The target is a phage tail assembly chaperone-like domain-containing protein from Pseudomonas: MAIFYHLPSRSFLDTAIYSAKSIPTDAVEITRAEQMLLLAGEARGQDIAIGDNGRPALVDPAPDPGAIANQERWWRDEELERVKWLRERHRDELELGISLSLTTAQYSELLAYMQQLRDWPQSANFPDTAHRPVEPSWIAEQEDV

The starting design is a 63-residue minibinder: RRFRRRLREFLEQLYRAYREFLRAIRRFRDDGDGDGDEEDFEEYYIIFRLRAASILRRFLRRQ

Modelled complex:
């Protein structure tokens, strides 16, 4: 019985399961112990690559720029949703003619933050999280009832 | 929409891993006498669990 790793298909091939004739010629024979280590690494989120010695080895995944950008768009959408109720409450309070929960300055800061969030994906520093729009400090003190 | 396609791919990968596990252990279940070693069965079970964990992790990762 023999075990192989085939990088192009990212598959472990075991001759107890598959015919030896079905094993690709570019598959690399490995031990069960190697298979267990590689599988455990994949379960933790590592990738398998062919090392310098021609044998499969664990590597940390490379950052994917498209995935990072999508994560930042997701964060931006969640931030907009998180603070939207403040804008809606202020609008309702104005319509009803009752005491306003936000000052005029606070409301202006809120609208500016929301616009910065909308513009975040078009900003020159996108998707660098260190350059995210910064929320006004008073927002964290608000409670939704 | 995109979630449904990802969910189907996840289920197909999981089902494939399960079928390969069953194929690997078939000789412990056949009427014919296999080399039924509890260590071999446990090894294939661990392999299946690790594959399932990897499949789930990839499904949960946003792409």
């Amino acid at each position: 019985m023999a075990i192989f790793y085939h990088l192009p298909s990212r598959s472990f091939l075991d001759t107890a399961i598959y015919s030896a004739k079905s094993i690709p010629t570019d598959a690399v024979e490995i031990t069960r112990a190697e298979q267990m280590l590689l599988l455990a690494g994949e379960a933790r989120g590592q990738d398998i690559a062919i090392g310098d010695n021609g044998r499969p080895a664990l590597v940390d995944p490379a950052p994917d720029p498209g995935a990072i950008a999508n994560q930042e768009r997701w964060w931006r959408d969640e931030e907009l949703e998180r603070v939207k109720w403040l804008r809606e409450r202020h609008r309702d309070e104005l319509e009803l003619g009752i005491s306003l929960s936000l000052t005029t300055a606070q409301y202006s800061e809120l609208l500016a933050y929301m616009q910065q969030l909308r513009d975040w994906p078009q900003s020159a520093n996108f998707p660098d999280t260190a350059h995210r729009p910064v929320e006004p400090s008073w927002i964290a003190e608000q409670e939704d009832v | 929409r995109r979630f449904r396609r990802r969910l189907r791919e996840f289920l197909e990968q999981l089902y494939r891993a399960y079928r390969e596990f069953l194929r690997a252990i078939r000789r412990f279940r056949d009427d014919g006498d296999g080399d039924g070693d509890e260590e071999d069965f446990e090894e294939y079970y661990i392999i299946f669990r690790l594959r399932a964990a990897s499949i789930l992790r990839r499904f949960l990762r946003r792409q």

The site has two neighboring parts. The binder's first helix meets a target loop at Ile17 and Tyr18. Its second helix follows the target helix from Arg32 to Arg44 and also reaches target Asp14 and Gly45. All structures here are predicted, and every binding outcome is computed from them rather than measured. Edits always refer to the binder, and the starting design is the first lead.

## Variant 1: positions 43 and 44

E43Y with Y44M is predicted to weaken binding greatly. In the lead, Glu43 forms a salt bridge with target Arg32, and Tyr44 hydrogen-bonds to target Asp14 and Arg32. The replacements remove the charge and the original hydroxyl together, which may explain why the variant has no reliable placement.

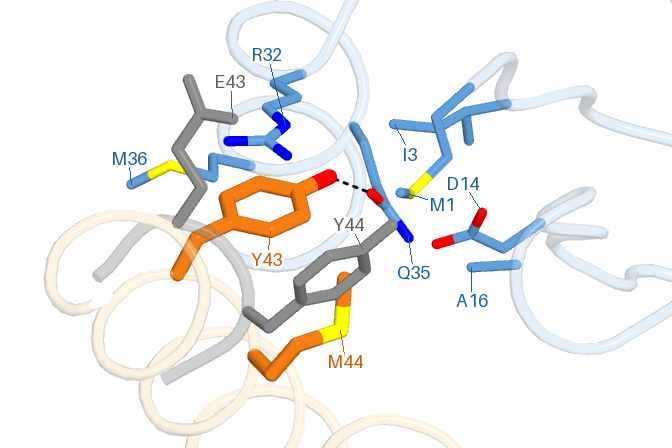
E43Y and Y44M near target Asp14, Arg32 and Met36, with old side chains gray, new ones orange and target residues blue. In every panel, a dashed line is a polar contact in that particular model; the text counts only contacts that most of the models share.

## Variant 2: positions 44 and 50

The Y44L, L50A variant is expected to bind far less strongly than the current lead. Leucine cannot make the hydrogen bonds of Tyr44, and alanine offers much less surface than Leu50, which rests against target Leu39 and Ala40. Either loss could matter, but the binding geometry is too uncertain to tell.

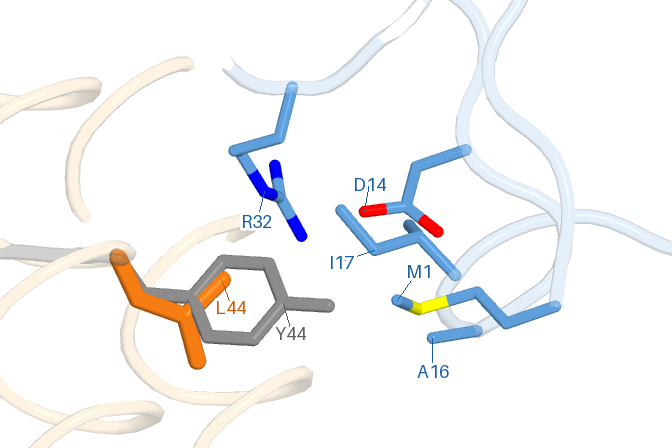
Y44L, overlaid on the earlier design's pose, near target Asp14 and Arg32.

## Variant 3: positions 20 and 51

With E20K and R51I in place, the modelled binder falls far short of the current lead. Glu20 hydrogen-bonds to target Tyr18, whereas Arg51 only grazes target Leu39. Lysine cannot accept a hydrogen bond as glutamate does, a plausible cost, though no dependable complex emerges to confirm it.

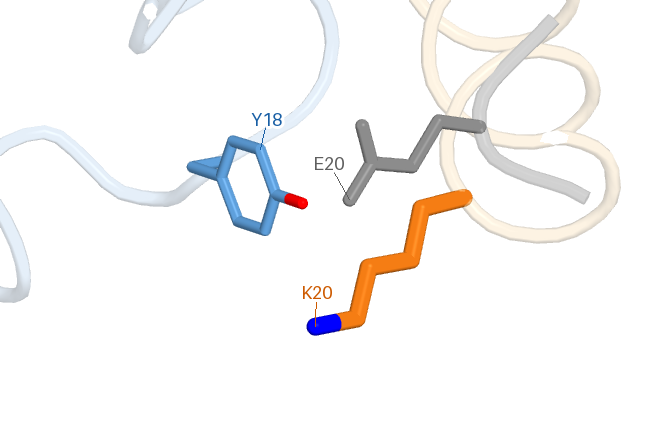
E20K, overlaid on the earlier design's pose, beside target Tyr18.

## Variant 4: positions 50 and 63

For predicted binding, L50H with Q63H is strongly detrimental. Terminal Gln63 hardly meets the target, so suspicion falls on the polar ring that replaces Leu50 against the nonpolar target residues Leu39 and Ala40. The variant's own contacts cannot be assigned with confidence.

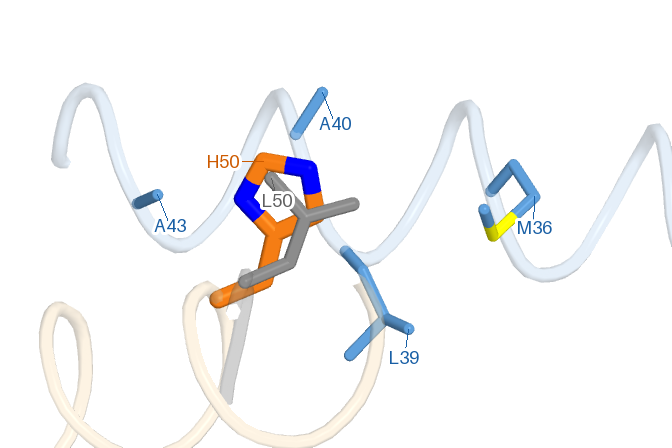
L50H with target Met36, Leu39, Ala40 and Ala43.

## Variant 5: positions 16, 46 and 50

R16D, I46T and L50E together sharply weaken predicted binding. Arg16 has no lasting contact, but Ile46 lies against target Met36, next to the patch that Leu50 covers. A hydroxyl and a carboxylate are probably costly to bury there, and the model finds no convincing fit.

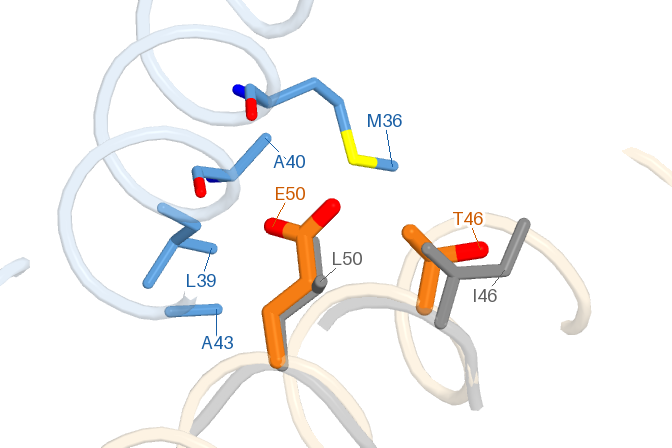
L50E and I46T, overlaid on the earlier design's pose, with target Met36, Leu39 and Ala40.

## Variant 6: positions 20 and 63

The E20D, Q63R variant is predicted to bind about as strongly as the current lead. The shorter Asp20 keeps the hydrogen bond to target Tyr18 and also touches target Ile17, so either acid seems to serve. Arg63 finds no steady partner, and Arg57 loses its hydrogen bond to the backbone of target Arg44. The edits are not kept.

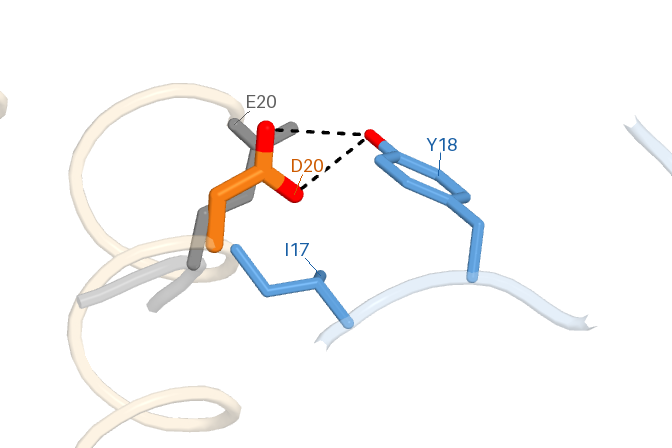
E20D beside target Ile17 and Tyr18.

## Variant 7: positions 23, 46 and 50

With R23K, I46F and L50F in place, the binder is expected to underperform the current lead badly. Arg23 originally leans on target Ile17, and lysine is a mild substitute. Two aromatic rings may be too bulky for the surface around target Met36 and Leu39, although the variant's position is unresolved.

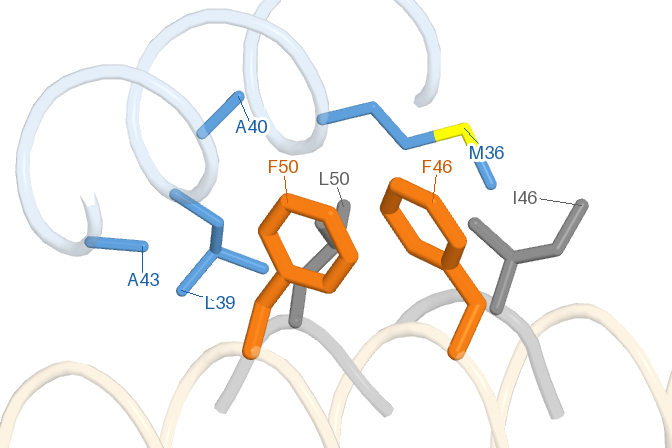
L50F and I46F with target Met36, Leu39 and Ala40.

## Variant 8: positions 57 and 58

For predicted binding, R57M with R58K is beneficial. Met57 gives up arginine's hydrogen bond to the backbone of target Arg44, but lies across target Ala43, Arg44 and Gly45. Lys58 forms a salt bridge with target Glu42, which Arg58 only brushed.

Elsewhere, Leu50 gains contact with target Met36, Arg51 settles against target Leu39, and Arg61 hydrogen-bonds to the backbone of target Gly45. The helix seems better seated, though neither edit can take the credit alone. This variant becomes the lead.

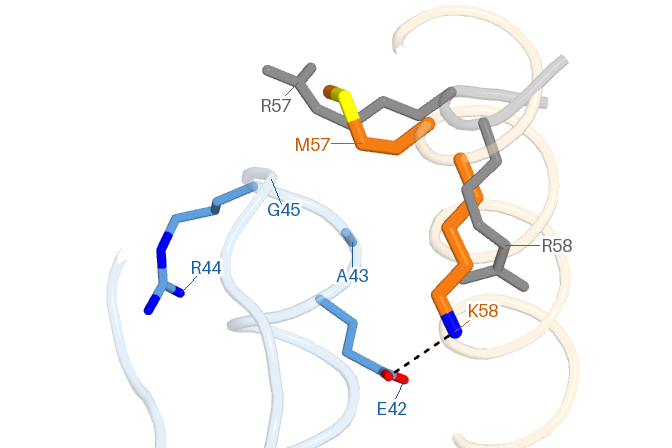
R57M and R58K with target Glu42, Ala43, Arg44 and Gly45.

## Variant 9: positions 20 and 24

E20K with A24L is predicted to weaken binding. Lys20 touches target Ile17 but abandons target Tyr18, while Leu24 meets only the same Ile17 that alanine did. Tyr44 also loses its hydrogen bond and packing with target Arg32. Both variants carrying Lys20 fare poorly, suggesting a preference for an acid, although the larger Leu24 may contribute.

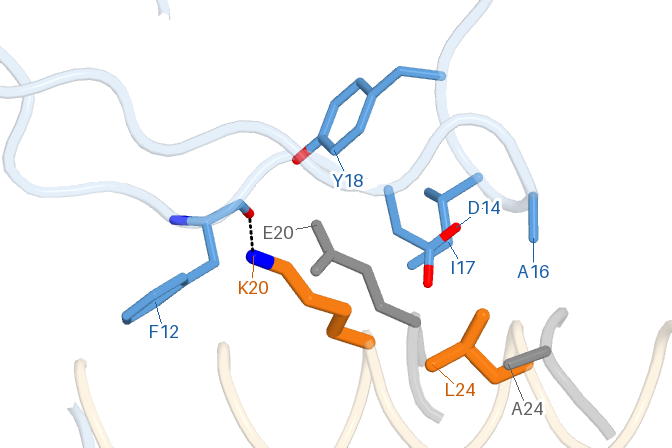
E20K and A24L near target Ile17 and Tyr18.

## Variant 10: positions 47 and 54

The I47V, S54T variant is expected to bind less strongly than the current lead. Ile47 spans target Arg32, Gln35, Met36 and Leu39, whereas Val47 reaches only Gln35 and Leu39. Thr54 trades serine's hydrogen bond to target Glu42 for one to the backbone of target Ala43. Leu50, Arg51 and Met57 each lose a contact, so the pair may shift the helix slightly.

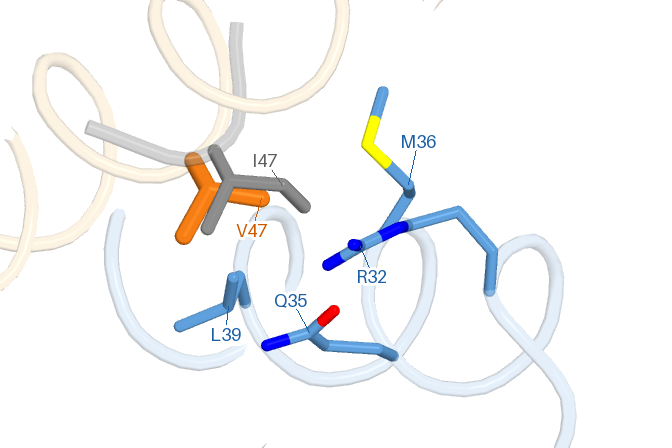
I47V with target Arg32, Gln35, Met36 and Leu39.

## Variant 11: positions 43 and 61

With E43Q and R61E in place, the modelled binder trails the current lead by a wide margin. Neutral Gln43 loses the salt bridge to target Arg32 and the contact with target Met36. Glu61 loses arginine's backbone hydrogen bond to target Gly45 and its salt bridge with target Asp47, which an acid would tend to repel. Removing a charge pair at each end of the helical interface probably explains the drop.

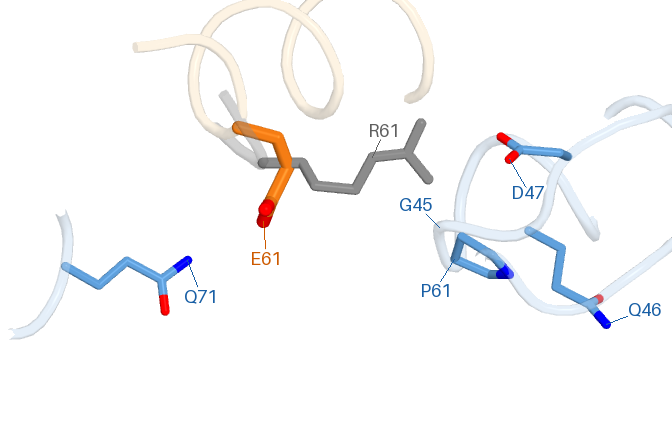
R61E near target Gly45 and Asp47.

## Variant 12: positions 20 and 50

For predicted binding, E20D with L50F is severely detrimental. Asp20 again holds target Tyr18. Phe50 touches target Leu39 and Ala40 but loses target Met36, and Ile47 loses target Gln35. Since Asp20 is tolerated in variant 6, phenylalanine is the likelier cause, suggesting that this patch needs leucine's shape as well as its hydrophobicity.

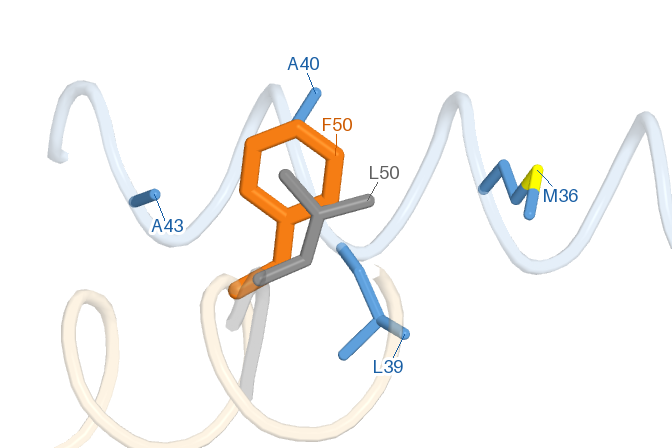
L50F with target Met36, Leu39 and Ala40.

## Variant 13: positions 1 and 60

R1S with L60K improves predicted binding. Neither position, one at the N-terminus and the other late in the second helix, contacts the target steadily before or after, so the contacts do not explain the gain. Both edits pass into the new lead.

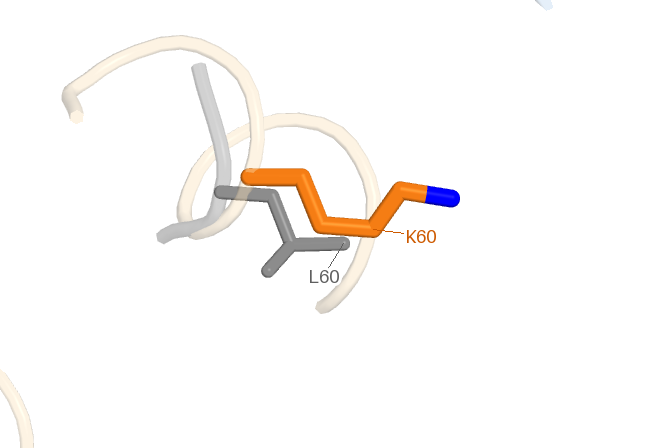
L60K, with no target residue near enough to be drawn.

## Variant 14: positions 27, 51 and 54

The R27K, R51K, S54A variant is predicted to bind about as well as the current lead. Lys27 loses arginine's hydrogen bond to the backbone of target Ala16, and Lys51 preserves the contact with target Leu39. Ala54 still lies against target Glu42 without serine's hydrogen bond. Both bonds appear dispensable, and the lead is unchanged.

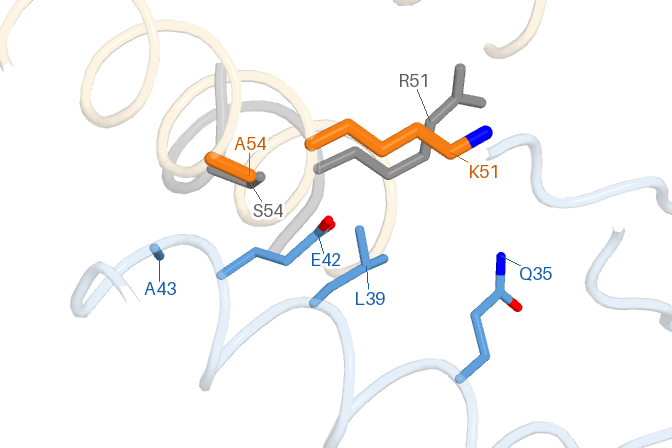
S54A and R51K near target Leu39, Glu42 and Ala43.

## Variant 15: positions 23 and 51

With R23I and R51K in place, the modelled binder roughly matches the current lead. Ile23 takes over the contact with target Ile17, Lys51 keeps target Leu39, and Tyr44 adds packing against target Asp14. Both edited positions seem to work through their hydrocarbon portions, which the replacements also supply. Neither edit is adopted here.

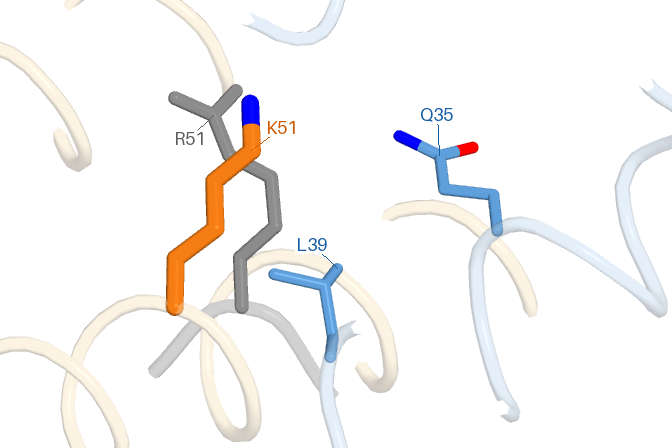
R51K beside target Gln35 and Leu39.

## Variant 16: positions 23, 47 and 54

For predicted binding, the combination of R23I, I47V and S54A is beneficial. Ile23 rests on target Ile17, Ala54 rests on target Glu42, and Tyr44 again packs against target Asp14. Val47 gives up target Leu39 but retains Arg32, Gln35 and Met36, two of which it loses in variant 10.

Each edit has already appeared in a neutral or weaker variant, so the gain seems to depend on context. Valine may fit better with alanine at position 54 than with branched threonine. All three edits enter the lead.

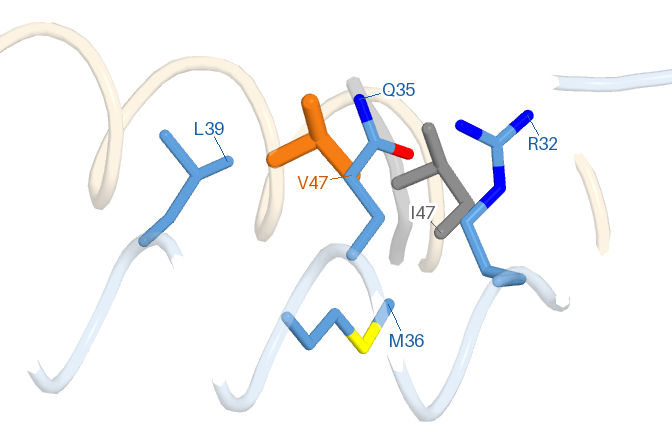
I47V among target Arg32, Gln35, Met36 and Leu39.

## Variant 17: positions 27 and 31

R27K with D31E has essentially no effect on predicted binding. Arg27 has no steady contact in this lead, while Lys27 hydrogen-bonds to the backbone of target Ala16. Position 31 stays clear of the target. As in variant 14, the bond at this edge seems to count for little, and the lead stands.

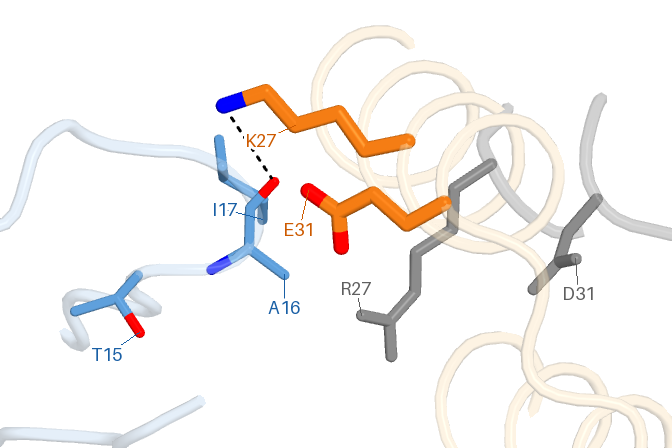
R27K and D31E, shown with target Thr15, Ala16 and Ile17.

## Variant 18: positions 4 and 54

The R4E, A54Y variant is expected to bind much less strongly than the current lead. Position 4 makes no lasting contact in either form. Tyr54 adds target Ala43 to alanine's contact with Glu42, and Val47 regains target Leu39. However, Glu43 and Val47 both lose target Met36, and Met57 loses target Arg44. The large ring may push the helix out of place, though the charge reversal could also contribute.

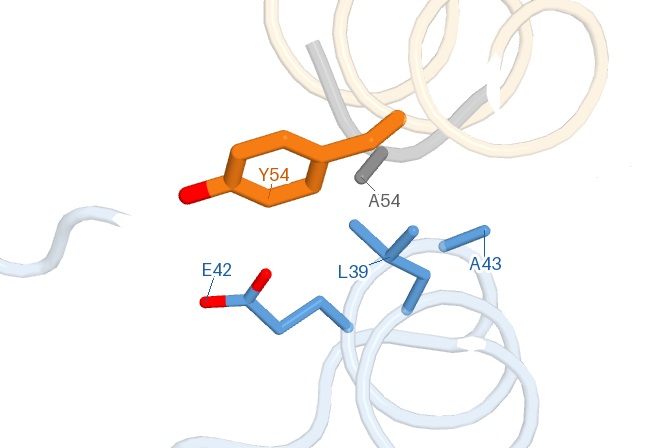
A54Y with target Leu39, Glu42 and Ala43.

## What the target asks of a binder

The best design is variant 16, which carries R1S, R23I, I47V, S54A, R57M, R58K and L60K. It is predicted to bind far better than the starting design, with a confidently modelled interface.

Its sequence is: SRFRRRLREFLEQLYRAYREFLIAIRRFRDDGDGDGDEEDFEEYYIVFRLRAAAILMKFKRRQ

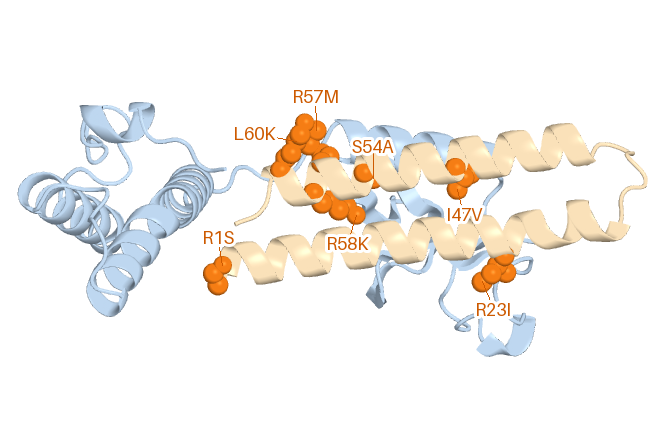
The final complex, with the target pale blue, the binder pale orange and side chains changed from the start as orange spheres.

The predictions favor a second helix with an aliphatic center. Ile46, Val47 and Leu50 cover the surface around target Met36, Leu39 and Ala40, and a small residue sits at position 54. Met57 extends the packing to target Ala43, Arg44 and Gly45.

Polar partners flank this center. Glu43 and Tyr44 engage target Arg32, with Tyr44 also holding target Asp14, while Lys58 pairs with target Glu42 and Arg61 with target Asp47. On the first helix, the models favor an acid at position 20 for target Tyr18, with Ile23 and Ala24 against target Ile17. Positions 27 and 51 accept arginine or lysine.

Although no edit is tested alone, the predictions argue against replacing Leu50 with a smaller, polar or aromatic residue, putting bulk at position 54, placing lysine at position 20, or removing the polar groups of Glu43, Tyr44 and Arg61.